How do you hold on to a surface that is mostly grease, with only a few charges and polar groups to grip? That is the problem at this site on our target, an IS110 family transposase from Bacteria, or perhaps one domain of it. The target's helices offer Ile30, Leu34, Leu37, Leu41, Met44, Met51 and Leu73, with Glu40 and Glu45 among them. A binder needs oily side chains that fit, and polar ones placed where they find a partner or stay in water.

The target reads: MGPVAKSRYDERVRELAAGNKMLIATAEPILRALEALRKELEVMEKQVRSMARNNSVCRLLMTMPGVGPIVALTFAAAIDDPTRFRKSKDIGPWAGLIPSRDESGERKVVGSITKAGDTGLRAALYQAATVMLNHGGNNWLKAWALRTAERRGKKRATVALARRIGVVLHRMWVDGTEFRFTREEAIGLREAV

Our binder is a 63-residue minibinder whose helices 1 and 2 both face the target. The first parent sequence is: MKIKKKIDSSKLSKFVEDLQKILPEVKKIIAKAKGNPKSILKGYKLLRKAKKAAIDILEDLDS

Predicted structure:
Amino acid sequence: MGPVAKSRYDERVRELAAGNKMLIATAEPILRALEALRKELEVMEKQVRSMARNNSVCRLLMTMPGVGPIVALTFAAAIDDPTRFRKSKDIGPWAGLIPSRDESGERKVVGSITKAGDTGLRAALYQAATVMLNHGGNNWLKAWALRTAERRGKKRATVALARRIGVVLHRMWVDGTEFRFTREEAIGLREAV
Amino acid sequence: MKIKKKIDSSKLSKFVEDLQKILPEVKKIIAKAKGNPKSILKGYKLLRKAKKAAIDILEDLDS
Repeated sequence: MGPVAKSRYDERVRELAAGNKMLIATAEPILRALEALRKELEVMEKQVRSMARNNSVCRLLMTMPGVGPIVALTFAAAIDDPTRFRKSKDIGPWAGLIPSRDESGERKVVGSITKAGDTGLRAALYQAATVMLNHGGNNWLKAWALRTAERRGKKRATVALARRIGVVLHRMWVDGTEFRFTREEAIGLREAV
Repeated sequence: MKIKKKIDSSKLSKFVEDLQKILPEVKKIIAKAKGNPKSILKGYKLLRKAKKAAIDILEDLDS
């Protein structure tokens, strides 16, 4: 979801606070801070887009619907070296995208890879899944996720899709192949899921 | 007008102070990053969190 237009949101807030001087006095510093935050976010988004466009891995990853510059750069930076994962299926668990997980239980990552440093990757994959599900354009991953949503509900399907996106992105990176939209083109990628 | 807002003014003041501290910290992260993707993404994520927090408080005023 893109940023809300400044005039629309801030105007609405001021309308709701109209006639209440205490509410206006409370809201104005926050609105001023929000304006400053929007400015800095625009600057950083431009930097991220430039970095992603100039990175061959990010360009490859962005061939998948739902994967924009932020998601691609986050994935590439978090993984760093894709050969760290012998199996693409390890990406989901490493990022904390597992079904029926005991939230109170302890999880230990074996070897040099730790889960603790990558909450950003989990969020990025979830965002990619959300965008793929909500935006036009058909592909085999979206079709699979929509069928899964009919059985298990949208939230569970979105988490499952996020895991599968991670697997497919990793396979695309290792193989140097673009995202394939049809079932026939994607058959070779299904082994990695 | 009979509407009473239940916002804790001391927590709101603290929040505004924290927001004012976040912008300089993010600018420091960006200045040190020198194009490092992890540092840029860290700053971006921090700004996104601060923006969400600001919007959440404004929406509490609306309710």

Everything said here about structure and binding comes from computation, not from laboratory measurement.

In the first round the changes are M1E/A54M. The binder's Met1, in a loop, has no lasting contact with the target, while Ala54, on helix 2, lightly touches the target's Ile30 and Leu34. Once the M1E/A54M variant is considered, binding is predicted to decrease greatly relative to the parent sequence, which stays. The model no longer settles on a reliable placement, so there are no new contacts to read. Methionine is much larger than alanine, and crowding at 54 may contribute, but the two changes are not separated.

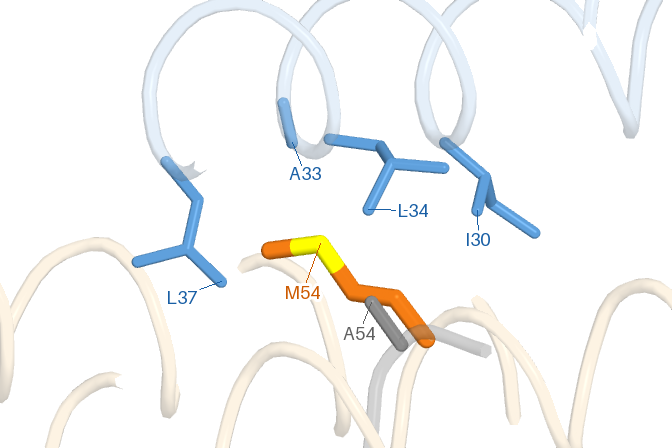
Close-up of A54M, with the old side chain in gray, the new one in orange, and the target's Ile30, Ala33, Leu34 and Leu37 in blue. Dashes in these pictures mark polar contacts in a single prediction; some don't hold up in repeat predictions, and the text doesn't count them.

The next round makes four changes, L12Y/G35N/P37A/L41T. In the parent sequence, Leu12 on helix 1 rests against the target's Thr26, and Gly35 in the loop grazes Met51. On helix 2, Pro37 covers Met51 and Leu73, and Leu41 covers Leu73 and Thr74. In terms of binding the target, this combination presumably makes the binder far inferior to the parent sequence, which we keep. Again the predicted placement is unreliable. Two of the changes trim oily surface that faced oily residues, a plausible part of the loss, though no single change can be blamed.

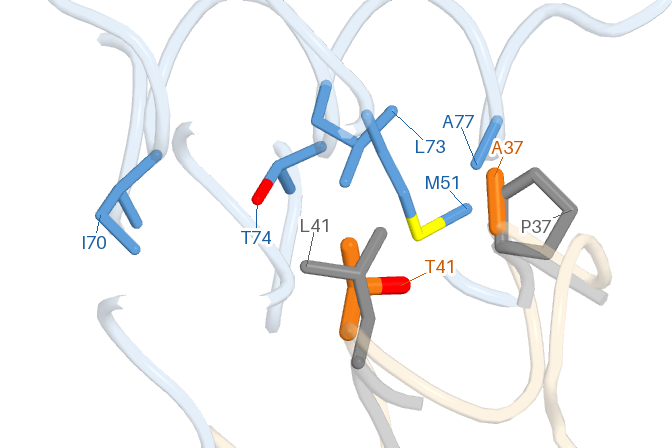
Close-up of L41T and P37A, with the target's Met51, Ile70, Leu73, Thr74 and Ala77.

Now take one of those changes alone: L41T. The old leucine is still the one lying on the target's Leu73 and Thr74. The predicted effect of L41T on binding, judged against the parent sequence, is a reduction, so leucine stays for now. Threonine touches the same two residues, but it is smaller and more polar, and probably gives Leu73 a poorer oily partner.

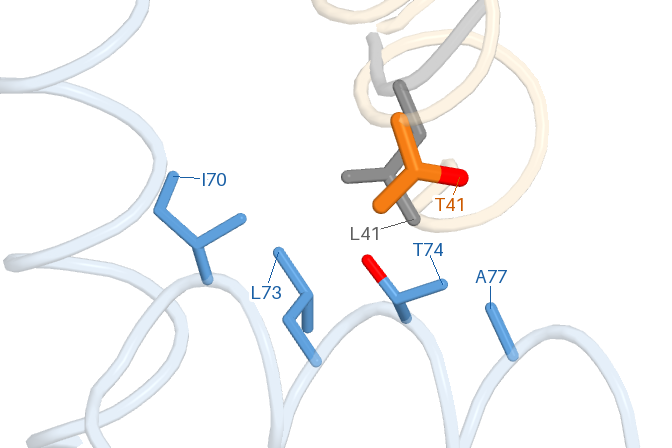
Close-up of L41T, with the target's Ile70, Leu73, Thr74 and Ala77.

The following round is K52Q, on helix 2, where the binder's Lys52 has no lasting contact with the target. Carrying K52Q, the binder is predicted to bind about as well as the parent sequence, and the change is not carried forward. Glutamine makes no lasting contact either, so losing the positive charge here seems to matter little.

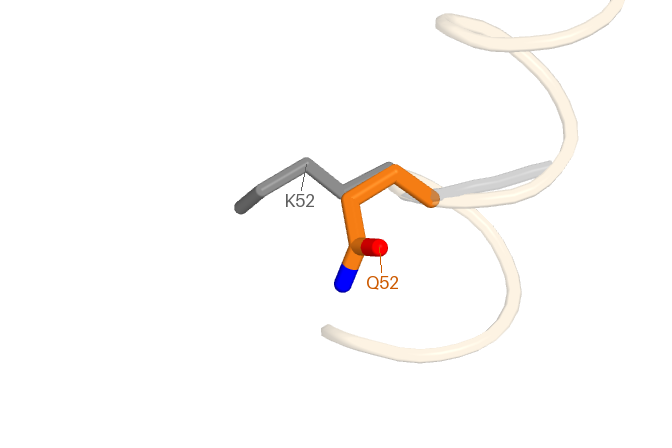
Close-up of K52Q, with no target residue close enough to be drawn.

Next come L12H/Y44F/L58I/E59Q. Leu12 touches the target's Thr26. On helix 2, Tyr44 lies against Leu41, Met44, Glu45 and Ile70 and hydrogen-bonds to Glu45; Leu58 covers Tyr9, Ala27, Ile30 and Leu31; Glu59 grazes Tyr9. Here the four changes are predicted to lower binding, and the parent sequence stands. His12 gains a hydrogen bond to the backbone of Thr26 and reaches Ile30, and the binder's Leu19 picks up Leu37. But Phe44, lacking a hydroxyl, loses the bond to Glu45, Ile58 keeps only Ile30 and Leu31, and Gln59 makes no lasting contact. Those losses may outweigh the gains, though we can't say which counts most.

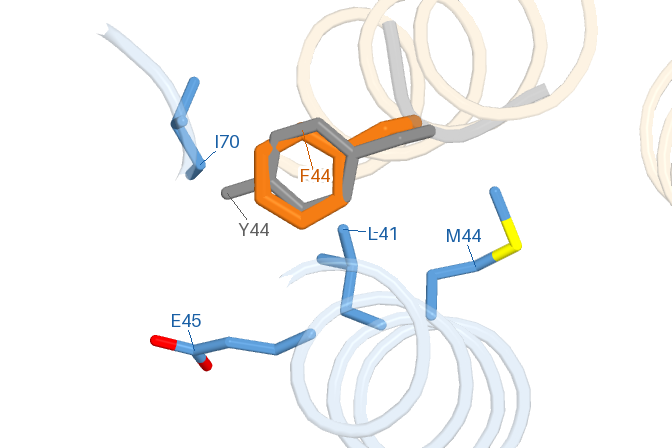
Close-up of Y44F, with the target's Leu41, Met44, Glu45 and Ile70.

The round after that is I57R. Ile57, on helix 2, sits on the target's Ile30, an oily pair. What does a charged residue do there? Predicted affinity for the target following I57R, with the parent sequence as reference, increases, and Arg57 becomes part of the new parent sequence. Arginine still rests on Ile30, and the binder's Ala54 now meets Leu34. Arginine's long carbon chain can probably cover an oily neighbour while its charge stays in water.

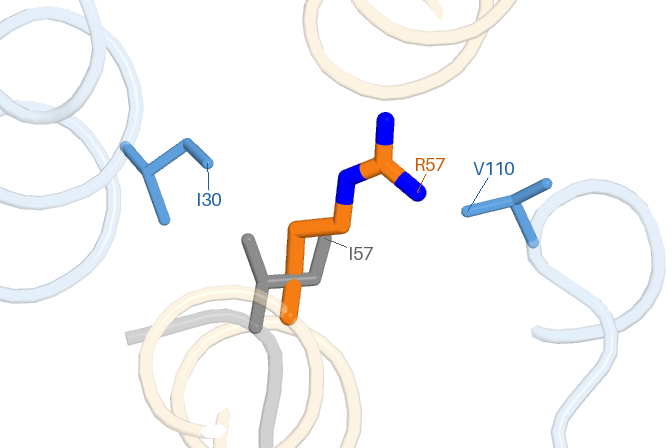
Close-up of I57R, with the target's Ile30 and Val110.

On this new parent we try L41M/L47I/R48M/E59T, all on helix 2. Leu41 covers the target's Leu73 and Thr74, Leu47 touches Glu40, Leu41 and Met44, Arg48 lies on Leu41, and Glu59 has no lasting contact. Once this variant is considered, binding is predicted to decrease relative to the parent sequence, which is retained. Curiously, the three oily replacements keep their predecessors' contacts, Thr59 grazes Tyr9, and the binder's Ile7 and Pro37 gain Met22 and Ala77. The contacts don't explain this loss.

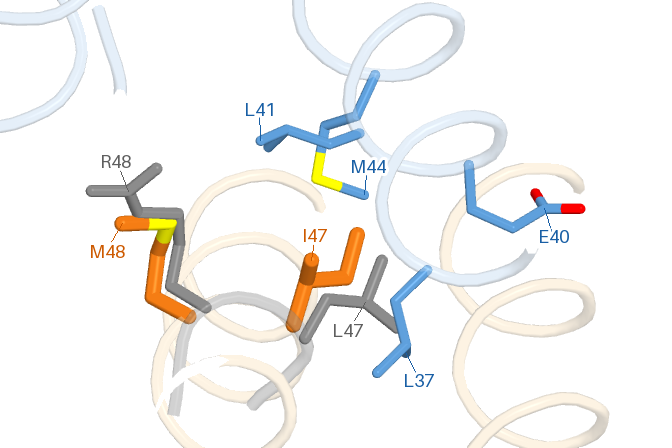
Close-up of L47I and R48M, with the target's Leu37, Glu40, Leu41 and Met44.

Then we have F15Y/D18Q/K27E/L58V. On helix 1, Phe15 rests on the target's Ile30, Asp18 has no lasting contact, and Lys27 comes near Glu40. On helix 2, Leu58 covers Ala27, Ile30 and Leu31. In terms of binding the target, these changes presumably make the binder far inferior to the parent sequence, so none is kept. The placement is no longer dependable. One likely contributor is K27E, which sets a negative charge near the target's negative Glu40, but the round cannot isolate it.

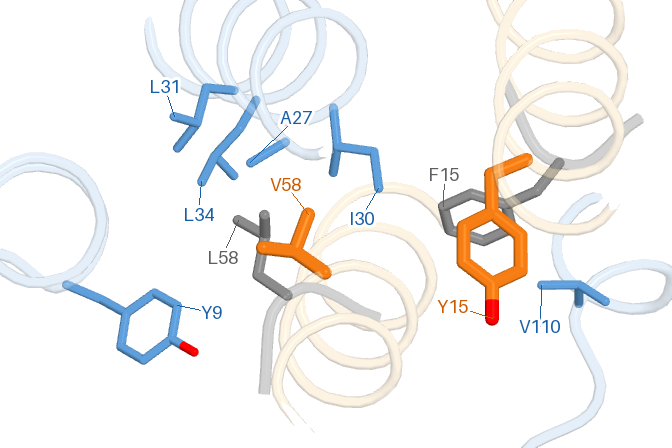
Close-up of L58V and F15Y, laid onto the earlier design's pose, with the target's Tyr9, Ala27, Ile30, Leu31, Leu34 and Val110.

The next pair is L46D/A50K, both on helix 2. Leu46 has no lasting target contact, and Ala50 sits against the target's Leu37. The predicted effect of L46D/A50K on binding, judged against the parent sequence, is a large reduction, and the parent is unchanged. Neither new residue makes a lasting contact, and the whole binder shifts: helix 1 loses Leu12 on Ile30, Val16 on Pro29 and Leu19 on Ala33, and finds some replacements. Two charges brought into a largely oily region probably disfavour the original fit.

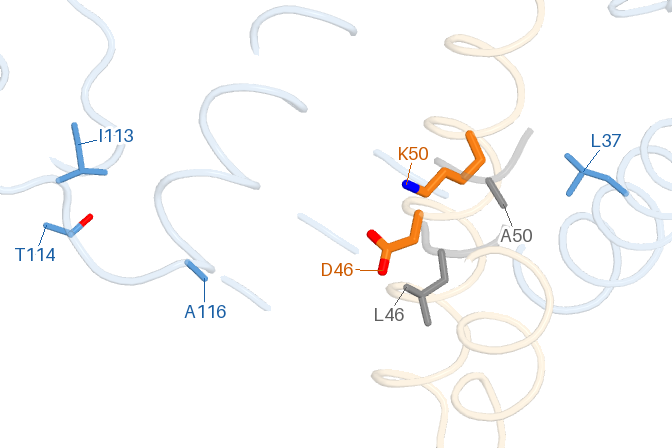
Close-up of A50K and L46D, with the target's Leu37, Ile113, Thr114 and Ala116.

A single change follows: F15L. Phe15, on helix 1, presses on the target's Ile30. Leucine is oily too, so is that enough? Carrying F15L, the binder is predicted to bind far worse than the parent sequence, and phenylalanine stays. Leu15 only grazes Ile30, and contacts from the binder's Leu47, Lys51 and Arg57 disappear, while Lys27 gains a salt bridge with Glu40. The smaller, non-aromatic side chain probably fills this spot less well.

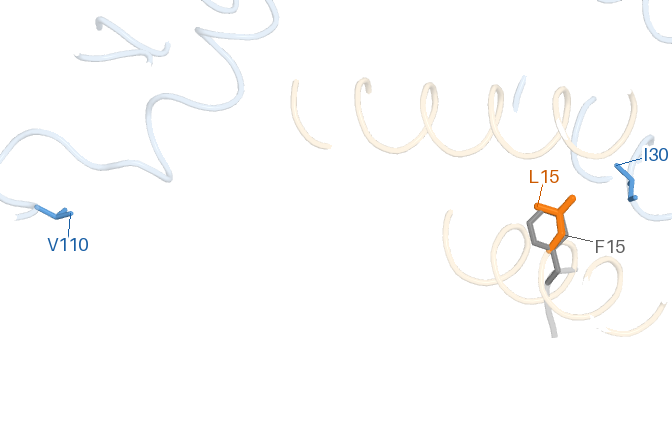
Close-up of F15L, with the target's Ile30 and Val110.

Next, K45W/R48N on helix 2. Lys45 grazes the target's Gly120, and Arg48 lies on Leu41. Here K45W/R48N is predicted to raise binding, and both changes enter the parent sequence. Trp45 spreads over Ile70, Thr74, Gly120, Ala123, Ala124 and Gln127 and hydrogen-bonds to Thr74, while Asn48 only grazes Leu41 and Gln127. A few contacts elsewhere are traded. The broad aromatic surface of tryptophan is the likelier source of the gain, though the pair was never split.

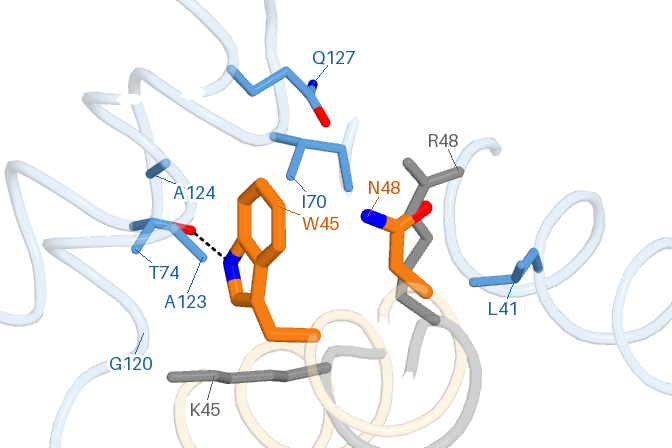
Close-up of K45W and R48N, with the target's Leu41, Ile70, Thr74, Gly120, Ala123, Ala124 and Gln127.

We return to helix 1 with L12F, joined by K42Q on helix 2. Leu12 touches the target's Thr26; Lys42 has no lasting contact. Predicted affinity following L12F/K42Q, with the parent sequence as reference, is about maintained, so the parent stays. Phe12 reaches Ile30 as well as Thr26, Gln42 grazes Asp118, and Lys27 engages Glu40. The extra contacts bring no clear predicted benefit.

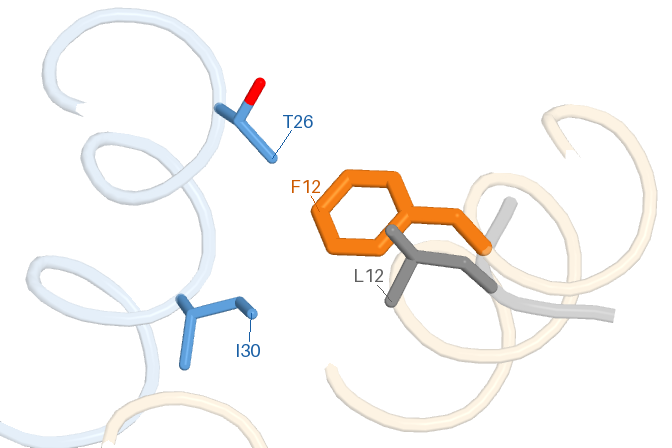
Close-up of L12F, with the target's Thr26 and Ile30.

Position 42 comes up again, alone, as K42S, replacing the same lysine with no lasting contact. Once the K42S variant is considered, binding is expected to stay about level with the parent sequence, which we keep. Ser42 makes no lasting contact, and Lys27 again pairs with Glu40. The lysine's charge at 42 is probably of little use to this interface.

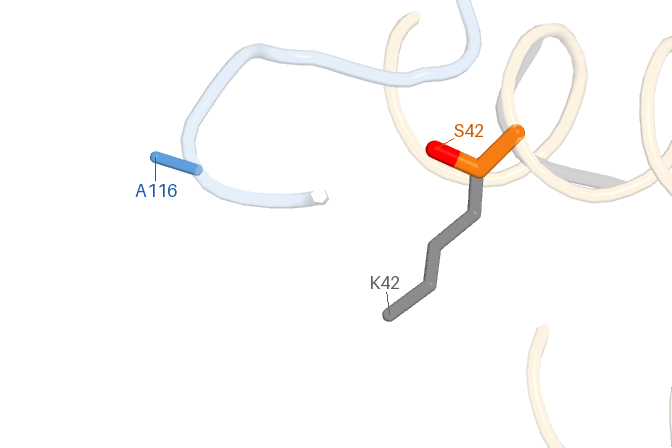
Close-up of K42S, with the target's Ala116.

Now L41T/K42S/K51A/D62V, all on helix 2. Leu41 covers the target's Val48, Leu73 and Thr74; Lys42 is without lasting contact; Lys51 lies on Leu34 and Leu41; Asp62 grazes Leu16. In terms of binding the target, the four together presumably make the binder superior to the parent sequence, and all four are carried forward. Thr41 keeps Leu73 and Thr74, Ser42 grazes Gly117, Ala51 moves to Leu37, and Val62 now rests on Leu16. Swapping a charged aspartate for an oily valine beside a leucine may help, but the credit belongs to the group.

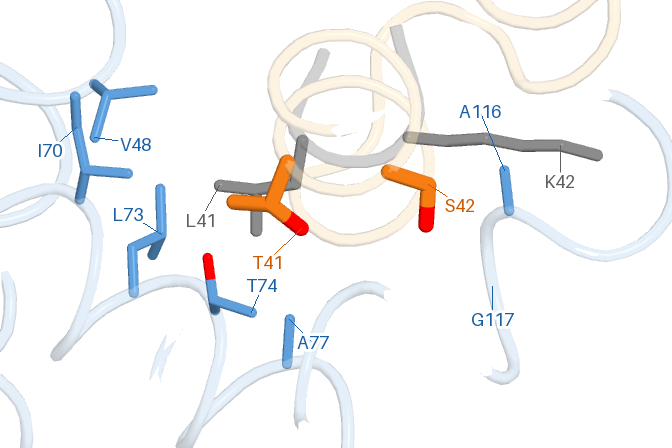
Close-up of L41T and K42S, with the target's Val48, Ile70, Leu73, Thr74, Ala77, Ala116 and Gly117.

On that parent we try I40V/N48R. Ile40, on helix 2, sits on the target's Met51, and Asn48 grazes Leu41. The predicted effect of I40V/N48R on binding, judged against the parent sequence, is about neutral, and neither change is kept. Val40 only skims Met44, Gln47, Val48 and Met51, while Arg48 covers Leu41 and hydrogen-bonds to Gln127. A weaker oily contact may be offset by a better polar one.

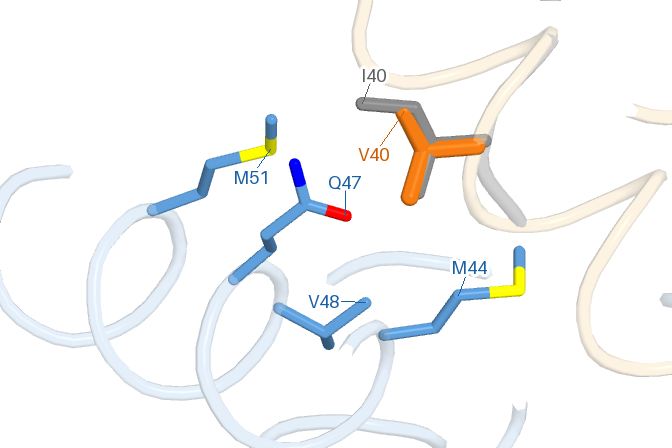
Close-up of I40V, with the target's Met44, Gln47, Val48 and Met51.

Our last round is L12W/I22F, on helix 1. Leu12 touches the target's Thr26, and Ile22 touches Ile113. Carrying L12W/I22F, the binder is predicted to bind far worse than the parent sequence, so both are dropped. Trp12 reaches Thr26 and Ile30, and Phe22 stays on Ile113, but Arg57 loses Ile30. Added bulk on helix 1 may strain the fit, though the contacts alone don't account for so large a drop.

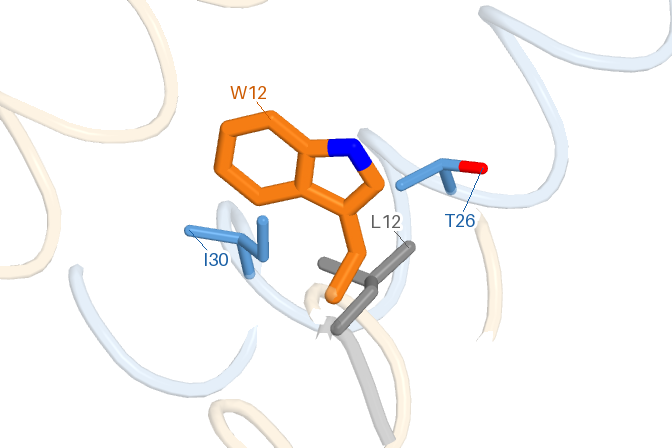
Close-up of L12W, with the target's Thr26 and Ile30.

The best design overall is therefore the parent that came out of L41T/K42S/K51A/D62V, which also carries I57R and K45W/R48N. It is predicted to bind far better than the starting sequence: MKIKKKIDSSKLSKFVEDLQKILPEVKKIIAKAKGNPKSITSGYWLLNKAAKAAIDRLEDLVS

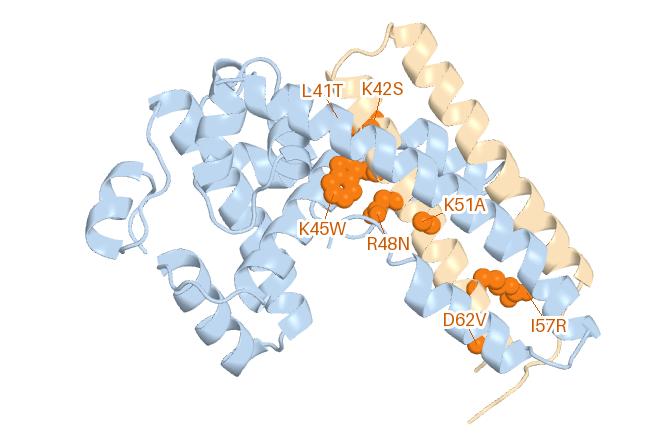
The whole final complex, with the target in pale blue, the binder in pale orange, and the side chains that differ from the start as orange spheres.

So what does this target want from a binder? The predictions favor a large aromatic at 15 against the target's Ile30, where leucine alone costs a great deal. They favor arginine over isoleucine at 57, the clearest single gain. They also favor tryptophan at 45, over Ile70 and the Gly120 to Gln127 stretch, though it arrived together with R48N.

Along helix 2, keep oily residues at 37, 40, 47 and 58, and tyrosine at 44, which pairs with Glu45; the support is their contacts, since changes there came only in groups. Small residues look safest at 50 and 54, and a positive charge at 27 suits Glu40, again with evidence from mixed rounds. At 12, leucine serves well and phenylalanine seems tolerated, while tryptophan appeared only in a losing pair.

Position 41 teaches caution: threonine lowers predicted binding on the starting sequence, yet belongs to the winning group later, so its value may depend on its surroundings. Positions 42 and 52 tolerate change. What the predictions advise against is placing charge where the target is oily and offers no partner, trimming the aromatic at 15, and assuming that more contacts always mean tighter binding.